# Tuning an antibody Fv against an SMI1/KNR4 family protein

The target, a bacterial SMI1/KNR4 family protein: MDNYPDNLAPEFDEGGGVATPFEEWWPSVSERFPRVPKQVAKDWLHRHWSHSPFGWLPSPAYYFELVSWPTEGLKRIRTGWSNFAAKPDEALAHGKYLVEEHHREWGFDLVQFMIDHGTFPVPPVAMDNNDGHLSFLRGAPRPYPEGYLLIEGHLRFNIATYLAAQGRLLSQVPFWLMKRNNSLQEF

The starting antibody Fv: VH: EVKLVESGGGLVQPGGSLKLSCATSGFTFSTNYMYWVRQNSEKRLEWVAFINNDSSKIFYADIVKGRFTISRDNAKNTLYLQMSRLKSEDTAMYYCTRDPYNYDDDDGHLGTADDWGQGTLVTVSA VL: DIQMTQTTSSLSASLGDRVTISCRASQDIFGSLNWYQQKPDGTVKLLIFYADRLQSGVPSRFSGSGSGTDYSLTISNLEQEDIATYFCQQVLKVPFTFGGGTKLEIL

Backbone model:
Amino acid sequence: MDNYPDNLAPEFDEGGGVATPFEEWWPSVSERFPRVPKQVAKDWLHRHWSHSPFGWLPSPAYYFELVSWPTEGLKRIRTGWSNFAAKPDEALAHGKYLVEEHHREWGFDLVQFMIDHGTFPVPPVAMDNNDGHLSFLRGAPRPYPEGYLLIEGHLRFNIATYLAAQGRLLSQVPFWLMKRNNSLQEF
Amino acid sequence: EVKLVESGGGLVQPGGSLKLSCATSGFTFSTNYMYWVRQNSEKRLEWVAFINNDSSKIFYADIVKGRFTISRDNAKNTLYLQMSRLKSEDTAMYYCTRDPYNYDDDDGHLGTADDWGQGTLVTVSA
Amino acid sequence: DIQMTQTTSSLSASLGDRVTISCRASQDIFGSLNWYQQKPDGTVKLLIFYADRLQSGVPSRFSGSGSGTDYSLTISNLEQEDIATYFCQQVLKVPFTFGGGTKLEIL
Repeated sequence: MDNYPDNLAPEFDEGGGVATPFEEWWPSVSERFPRVPKQVAKDWLHRHWSHSPFGWLPSPAYYFELVSWPTEGLKRIRTGWSNFAAKPDEALAHGKYLVEEHHREWGFDLVQFMIDHGTFPVPPVAMDNNDGHLSFLRGAPRPYPEGYLLIEGHLRFNIATYLAAQGRLLSQVPFWLMKRNNSLQEF
Repeated sequence: EVKLVESGGGLVQPGGSLKLSCATSGFTFSTNYMYWVRQNSEKRLEWVAFINNDSSKIFYADIVKGRFTISRDNAKNTLYLQMSRLKSEDTAMYYCTRDPYNYDDDDGHLGTADDWGQGTLVTVSA
Repeated sequence: DIQMTQTTSSLSASLGDRVTISCRASQDIFGSLNWYQQKPDGTVKLLIFYADRLQSGVPSRFSGSGSGTDYSLTISNLEQEDIATYFCQQVLKVPFTFGGGTKLEIL
């Protein structure tokens, strides 16, 4: 996570995997993350500290809101497929593969949970870029479109897309909506 | 300090048997999925076998199915590959690899090998 | 089985160049694609997982892209240490097949 001091990072093993357990790490650093919910810190920041493709994005300028997202509105969230091009057919096809082929052949606990409950076990993270603020960030490796951008939870999202098309998802599902602290106009 | 150390390779005649071992340290072995991958003399990489954390799911490449047995001993942090009825095409460097099980299922990392051992050479020759 | 094709078996470039290595799957793999670096001494490292996710400790000059059947590894500002063979791997379904490799040499 490029915008945080190195002394906040968990310890890593030689393979670059996170070695410090979350339950040891979080109490030692949590006061330095006042705008980050514990669940987001666990599922995204700690787990993917050194290898998230969005490691350049988290900073103290961001906060997170837990929102109920209408299932018919899932198509408004752009995924990382083809650099956030709007390709809902790819999300649907991948979700269908995960549910109808992969799960049936191997068993997949994420798929089973989502079938049984009609929702996520852990809410995905989506960025609110409707104000286009990513155009002003200097760490971004490429241009990003305005709108809602999926940051974490691509398998969950694709499974949800398929289940929604089958009428098997709840009418609203939770997301962590990532927002910039300076939501005032560009100044 | 992730370490994967393969052993048990050597020269064997066609139809023979070998048992490979992979001693592991520096991570929680019992929660990780493990693979064997081999590299032949033409430098082609081939996935060989998979075992999940509790041995309840095991999968083999078709070319080794029925001849190789993957196993693990979680108390000893050790992965094994029992090879039998060896053929000349089984000649390869055999690598023990770790799947980063702690990478969320929602990131789709089954089959990923984030750590590789140095390999052990198996030569099948008359 | 899903076939993985790297049509370029060998590639030469100069220090500081931008190099792109291609990989094609025989079917849609939904971004379930890894890139590995094998150094001349035989050591193997994961570079990119799930098409575009950078592994810990890998320099940011490495990047992955692609979707469907067509994927690429890009190395910007090529350095001497990047002399290696690069392999793609699909991780959608067993057997988790590899491409044939692309050997990168620096002039």

The site spans a helical stretch carrying H94, Y97 and W106, a patch around R47, and the segment from E152 to R156. Binder residues take H: or L: for the heavy or light chain, numbered sequentially along each, and target residues have no prefix. Every structure and binding outcome here is computed, and none is measured. Each mutant is compared with its parent, the best design so far.

## Around W106

H:F59 and L:V94 both rest against W106. Are H:F59M and L:V94A predicted to strengthen or weaken binding? Neither: it stays about the same, and the parent is kept. Methionine still packs on the tryptophan while alanine only grazes it, suggesting some tolerance here.

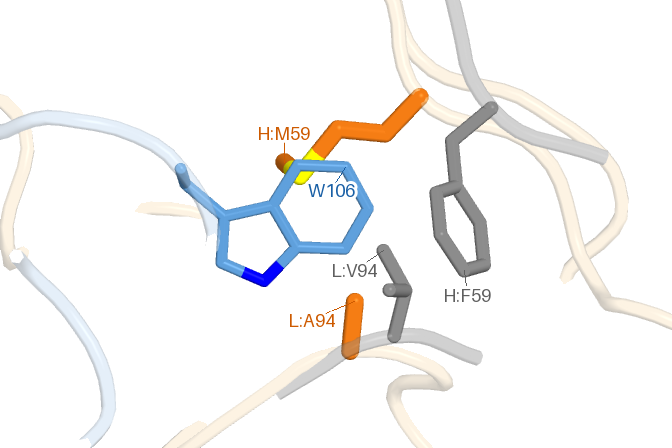
H:F59M and L:V94A beside W106, with old side chains in gray, new ones in orange and target residues in blue. Here and below, any dashes link polar atoms that lie close in one sampled model; the text follows the consensus of the predictions, so the two can differ.

H:K57 packs on W106 and hydrogen-bonds to its backbone. H:Y103 brushes R47 and H51, H:G108 brushes L155, and L:G31 brushes W81. What is the predicted verdict on H:K57F, H:Y103V, H:G108Y and L:G31N? Strongly detrimental, with no reliable pose. Phenylalanine cannot donate lysine's side-chain hydrogen bond, but any of the substitutions could be responsible.

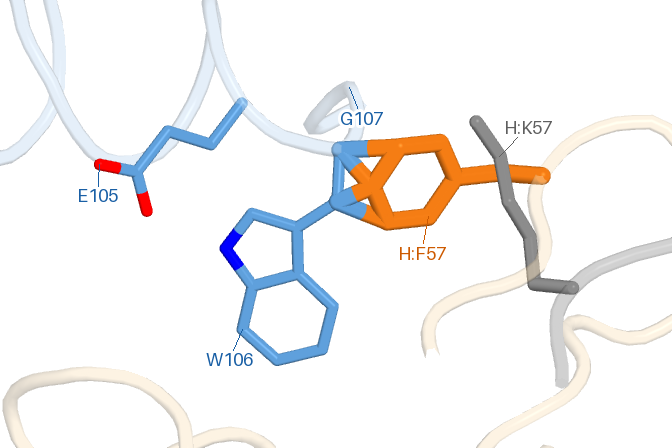
H:K57F with E105, W106 and G107.

## CDR-H3 and its neighbors

H:D104 forms a salt bridge with R47, while H:G108 just reaches L155. Should H:D104T with H:G108L help or hinder modelled binding? It helps, and this mutant becomes the parent. Threonine holds no steady contact, but leucine packs on F108, V111 and L155. Covering that hydrophobic patch plausibly outweighs the lost salt bridge.

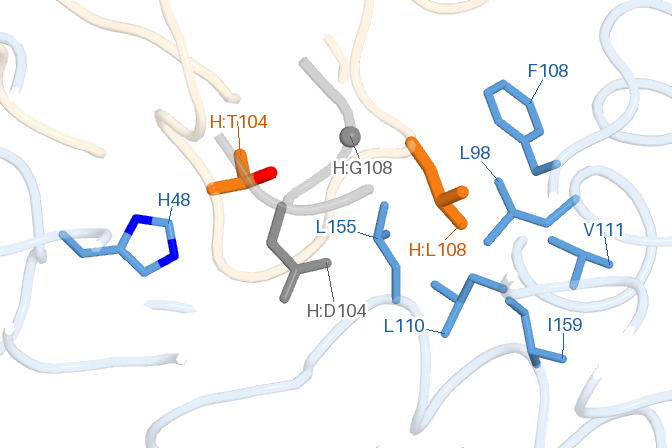
H:G108L and H:D104T with H48, F108, L155 and nearby target residues.

H:L110 packs on W106 and F108, and L:F30 on A93 and H94; H:Y101 and H:T104 have no steady partners. How do H:Y101N, H:T104I, H:L110T and L:F30N affect predicted binding strength? It drops sharply, and the complex cannot be modelled with confidence. Shrinking both packing residues may be the cost, though neither change is isolated.

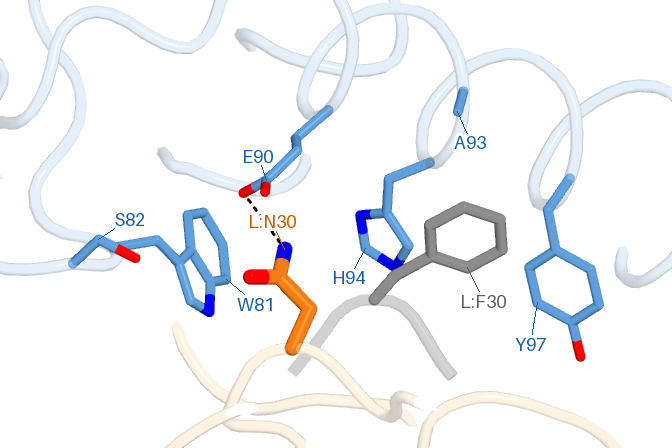
L:F30N with W81, A93, H94 and Y97.

H:D106 hydrogen-bonds to the L155 backbone and pairs with R156, while H:L110 lies on W106 and F108. Are H:D106K and H:L110S predicted to strengthen or weaken binding? They weaken it. Both positions lose hold of the target, and new contacts elsewhere, including H:H109 on W106, do not compensate. Lysine probably suits this spot poorly, since it brings a positive charge toward R156.

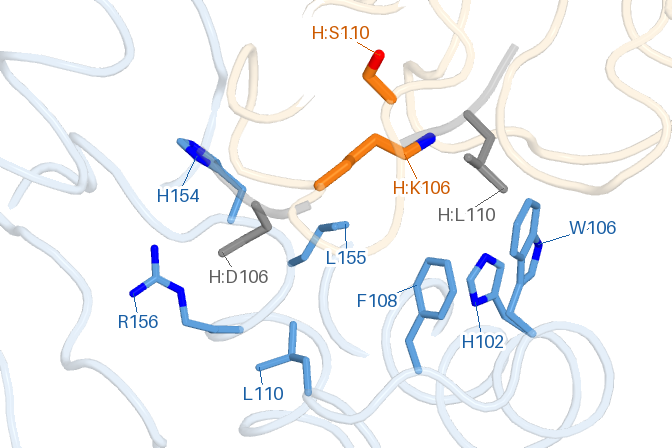
H:D106K and H:L110S with W106, F108, L155 and R156.

H:L108 covers F108, V111 and L155, and H:H109 also leans on L155. The computed verdict on H:L108G with H:H109S? Detrimental. Neither small residue keeps a steady contact, and the pose shifts, bringing H:D107 near the like-charged E152. This supports the value of covering the hydrophobic patch, although both positions change together.

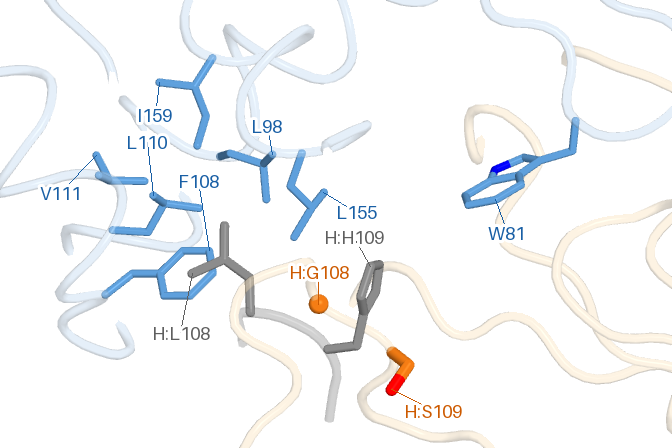
H:L108G and H:H109S with F108, V111 and L155.

## The charged edge and CDR-L2

H:D105 sits near E152, another acid, and L:D52 hydrogen-bonds to S82. Framework residue L:F49 and nearby L:Q55 make no lasting contact. Are H:D105E, L:F49K, L:D52K and L:Q55T expected to be a help, a hindrance or neither? A hindrance. Glutamate only skims R47, and L:K52 only skims W81 and N83. The S82 bond disappears, as does the packing of L:R53 on W81, so a loosened CDR-L2 may contribute.

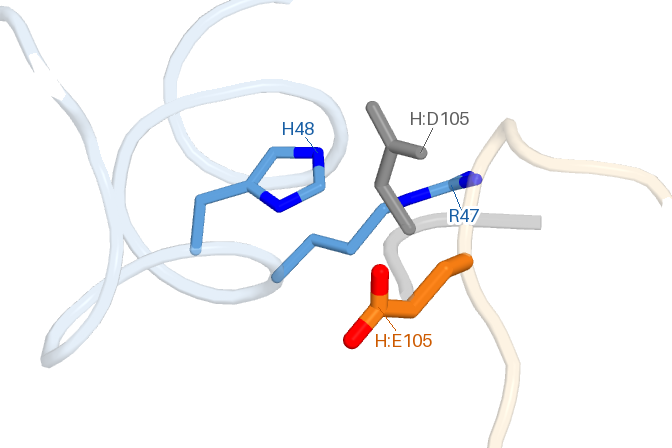
H:D105E with R47 and H48, the old binder laid onto the new pose.

H:N102 lightly touches R47 and H48, and H:D105 still neighbors E152. What do H:N102E and H:D105Y do to modelled binding strength? It decreases. Glutamate merely grazes R47, while tyrosine packs on P121 and V122. A like-charge pairing is gone and new packing appears, so the contacts do not explain the loss.

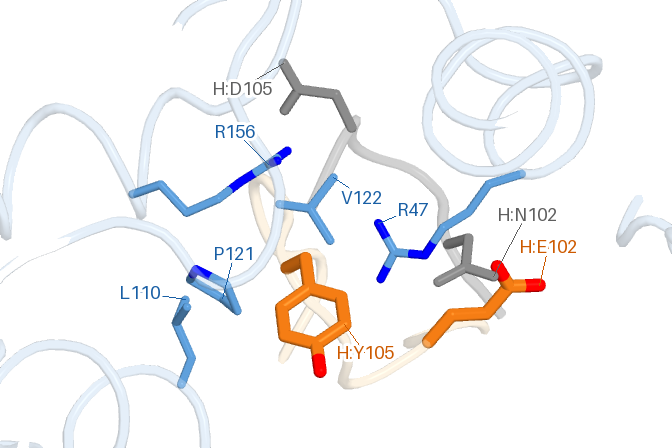
H:D105Y and H:N102E with R47, P121 and V122, the old binder laid onto the new pose.

H:Y103 has no steady partner, and H:D105 lies close to E152. Does the prediction show stronger or weaker binding for H:Y103Q with H:D105N? Weaker. Glutamine brushes D109 and asparagine brushes R47. H:D107 now sits near E152, so the repulsion may simply have moved along the loop.

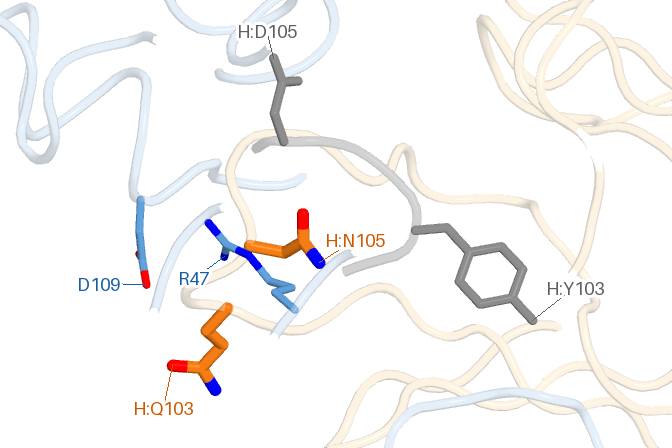
H:D105N and H:Y103Q with R47 and D109, the old binder laid onto the new pose.

## The hydrophobic face and the light chain

H:H109 packs on L155, and H:L110 on W106 and F108. H:N102 just meets R47 and H48, while H:T104 has no stable contact. How does the model judge H:N102Q, H:T104G, H:H109P and H:L110H? As detrimental. The glycine backbone hydrogen-bonds to R47, but glutamine only skims G17 and V18, histidine only skims H102, and proline loses L155. The lost packing probably outweighs the new bond.

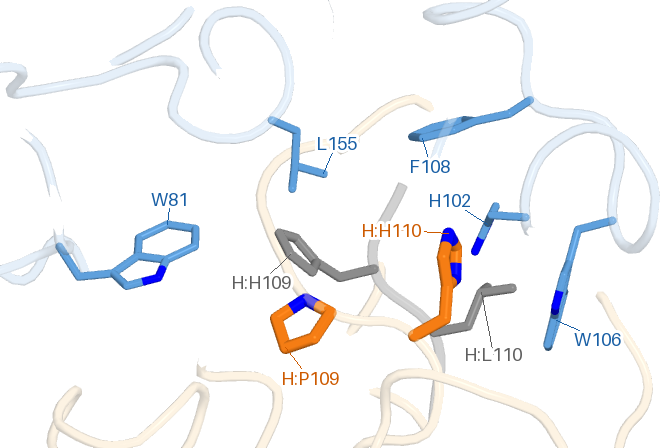
H:L110H and H:H109P with H102, W106, F108 and L155.

L:L92 packs on Y97 and hydrogen-bonds to it through its backbone, while H:F27 grazes D13. Would H:F27Y with L:L92D help or hinder predicted binding? It hinders it badly, leaving no trustworthy pose. A short, charged aspartate is a likely misfit against the tyrosine ring, though H:F27Y may share the blame.

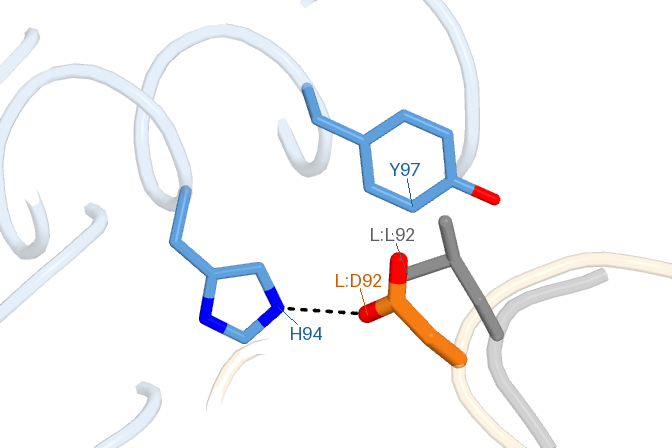
L:L92D with H94 and Y97.

H:D107 forms a salt bridge with R47, and L:S32 makes no steady contact. What is the computed impact of H:D107M with L:S32Y? Binding strength increases, and this mutant becomes the parent. Methionine only brushes L155, but tyrosine packs on H94 and hydrogen-bonds to it, apparently spanning a gap that serine could not.

The pose also shifts. H:D106 gains H154 and H:Y103 gains F108, while L:D52, L:R53 and L:V94 loosen from S82, W81 and W106, respectively. The benefit may therefore come partly from reseating the whole Fv.

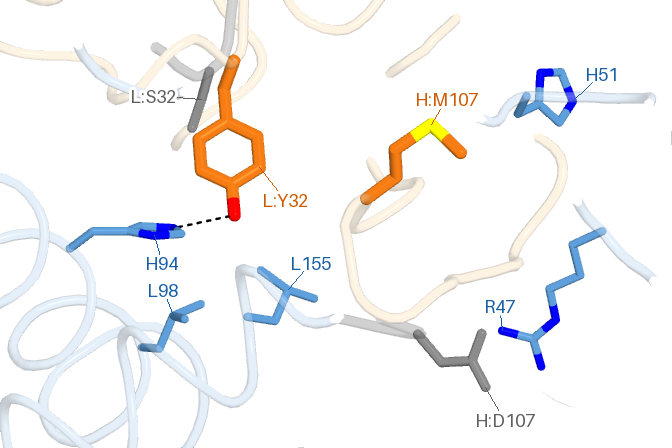
L:S32Y and H:D107M with R47, H94 and L155.

H:L110 now packs on W106, which L:V94 only just reaches; H:Y101 and L:V91 have no steady partners. Are H:Y101T, H:L110E, L:V91S and L:V94L predicted to strengthen or weaken binding? They strengthen it, and all are carried into the new parent. H:T101 and L:S91 still make no steady contact. Glutamate keeps the W106 packing, so position H:110 need not be hydrophobic, and the longer L:L94 reaches both E105 and W106.

With another shift in pose, L:F96 meets W106 and H:L108 meets L98. Closer enclosure of the tryptophan may offset what is lost: a salt bridge from H:K57 to E105, and packing by H:Y103 on F108 and H:D105 on R156.

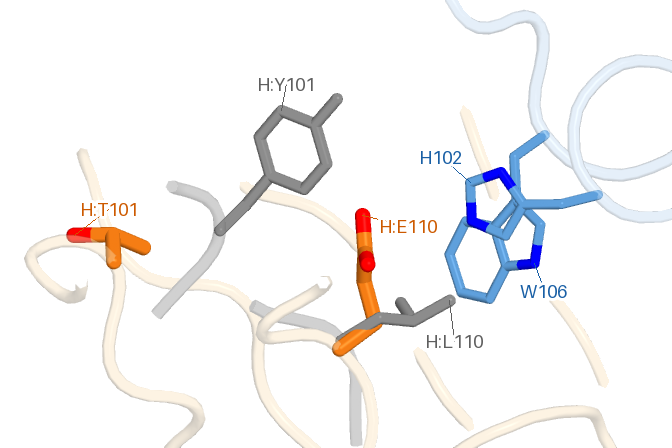
H:L110E and H:Y101T with H102 and W106.

## The glycine-rich loop and the H94 helix

H:N102 rests on G16, and L:F30 lies across W81, A93 and H94. The predicted verdict on H:N102F with L:F30V? Strongly detrimental. The new phenylalanine packs on G15 and G17, and H:E110 gains a hydrogen bond to H102, but valine retains only H94. It is probably too small to replace the ring.

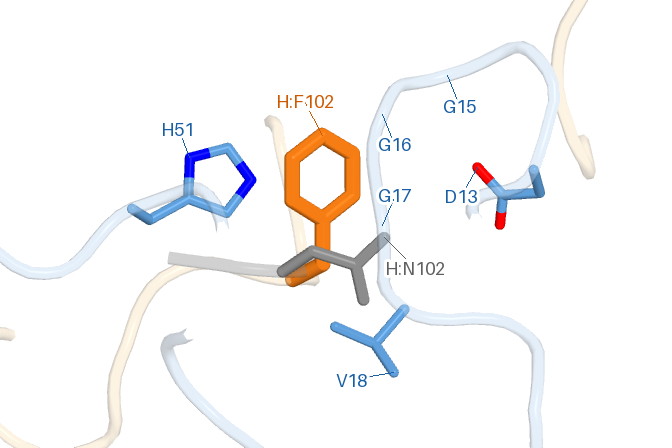
H:N102F with G15, G16, G17 and V18.

L:F30 covers that same patch, while L:L94 packs on E105 and W106. Are L:F30T and L:L94I expected to help or hinder binding? They hinder it greatly, and no dependable pose emerges. Every mutant that removes the L:F30 ring fares far worse in the predictions, which points to that position, although it never changes alone.

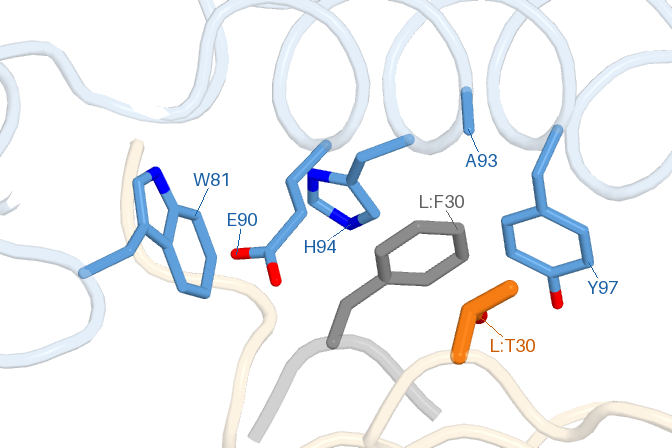
L:F30T with W81, A93, H94 and Y97.

## What this target wants

The best design overall carries H:Y101T, H:D104T, H:D107M, H:G108L, H:L110E, L:S32Y, L:V91S and L:V94L. It is predicted to bind far better than the start, with moderate confidence in its interface.

Its sequence: VH: EVKLVESGGGLVQPGGSLKLSCATSGFTFSTNYMYWVRQNSEKRLEWVAFINNDSSKIFYADIVKGRFTISRDNAKNTLYLQMSRLKSEDTAMYYCTRDPTNYTDDMLHEGTADDWGQGTLVTVSA VL: DIQMTQTTSSLSASLGDRVTISCRASQDIFGYLNWYQQKPDGTVKLLIFYADRLQSGVPSRFSGSGSGTDYSLTISNLEQEDIATYFCQQSLKLPFTFGGGTKLEIL

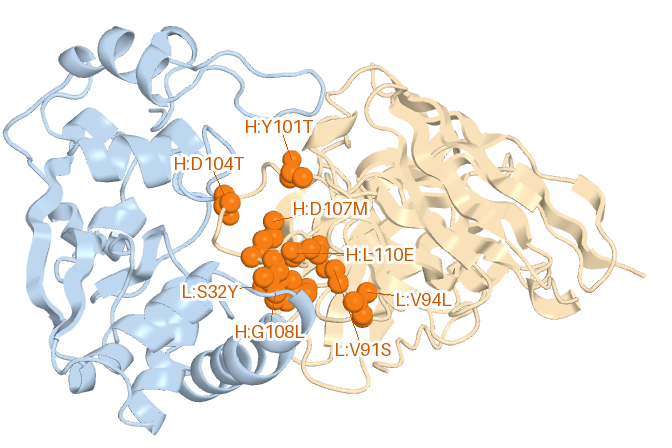
The final complex, with the target in pale blue, the binder in pale orange and side chains that differ from the start as orange spheres.

The predictions favor broad packing on the target's exposed rings. W106 is surrounded by H:F50, H:K57, H:F59, H:E110, L:L94 and L:F96, with H:K57 also bonding to its backbone. Around W81 and H94, they favor aromatics: phenylalanine at L:30 and hydrogen-bonding tyrosines at L:32 and L:50. Leucine suits L:92, against Y97, and H:108, against L98, H102, F108 and L155.

Among polar contacts, the favored design keeps H:D106 bonded to G153 and H154, H:D105 paired with R47, and L:K93 paired with E101. Salt bridges from H:104 and H:107 appear expendable when packing improves.

The predictions argue against shrinking L:F30 or H:L108, putting an acid at L:92, or reversing the charge of H:D106. Mutants replacing H:N102 or H:D105 also consistently lose ground, despite the latter's proximity to E152. Because substitutions always come in groups, each of these preferences remains an inference.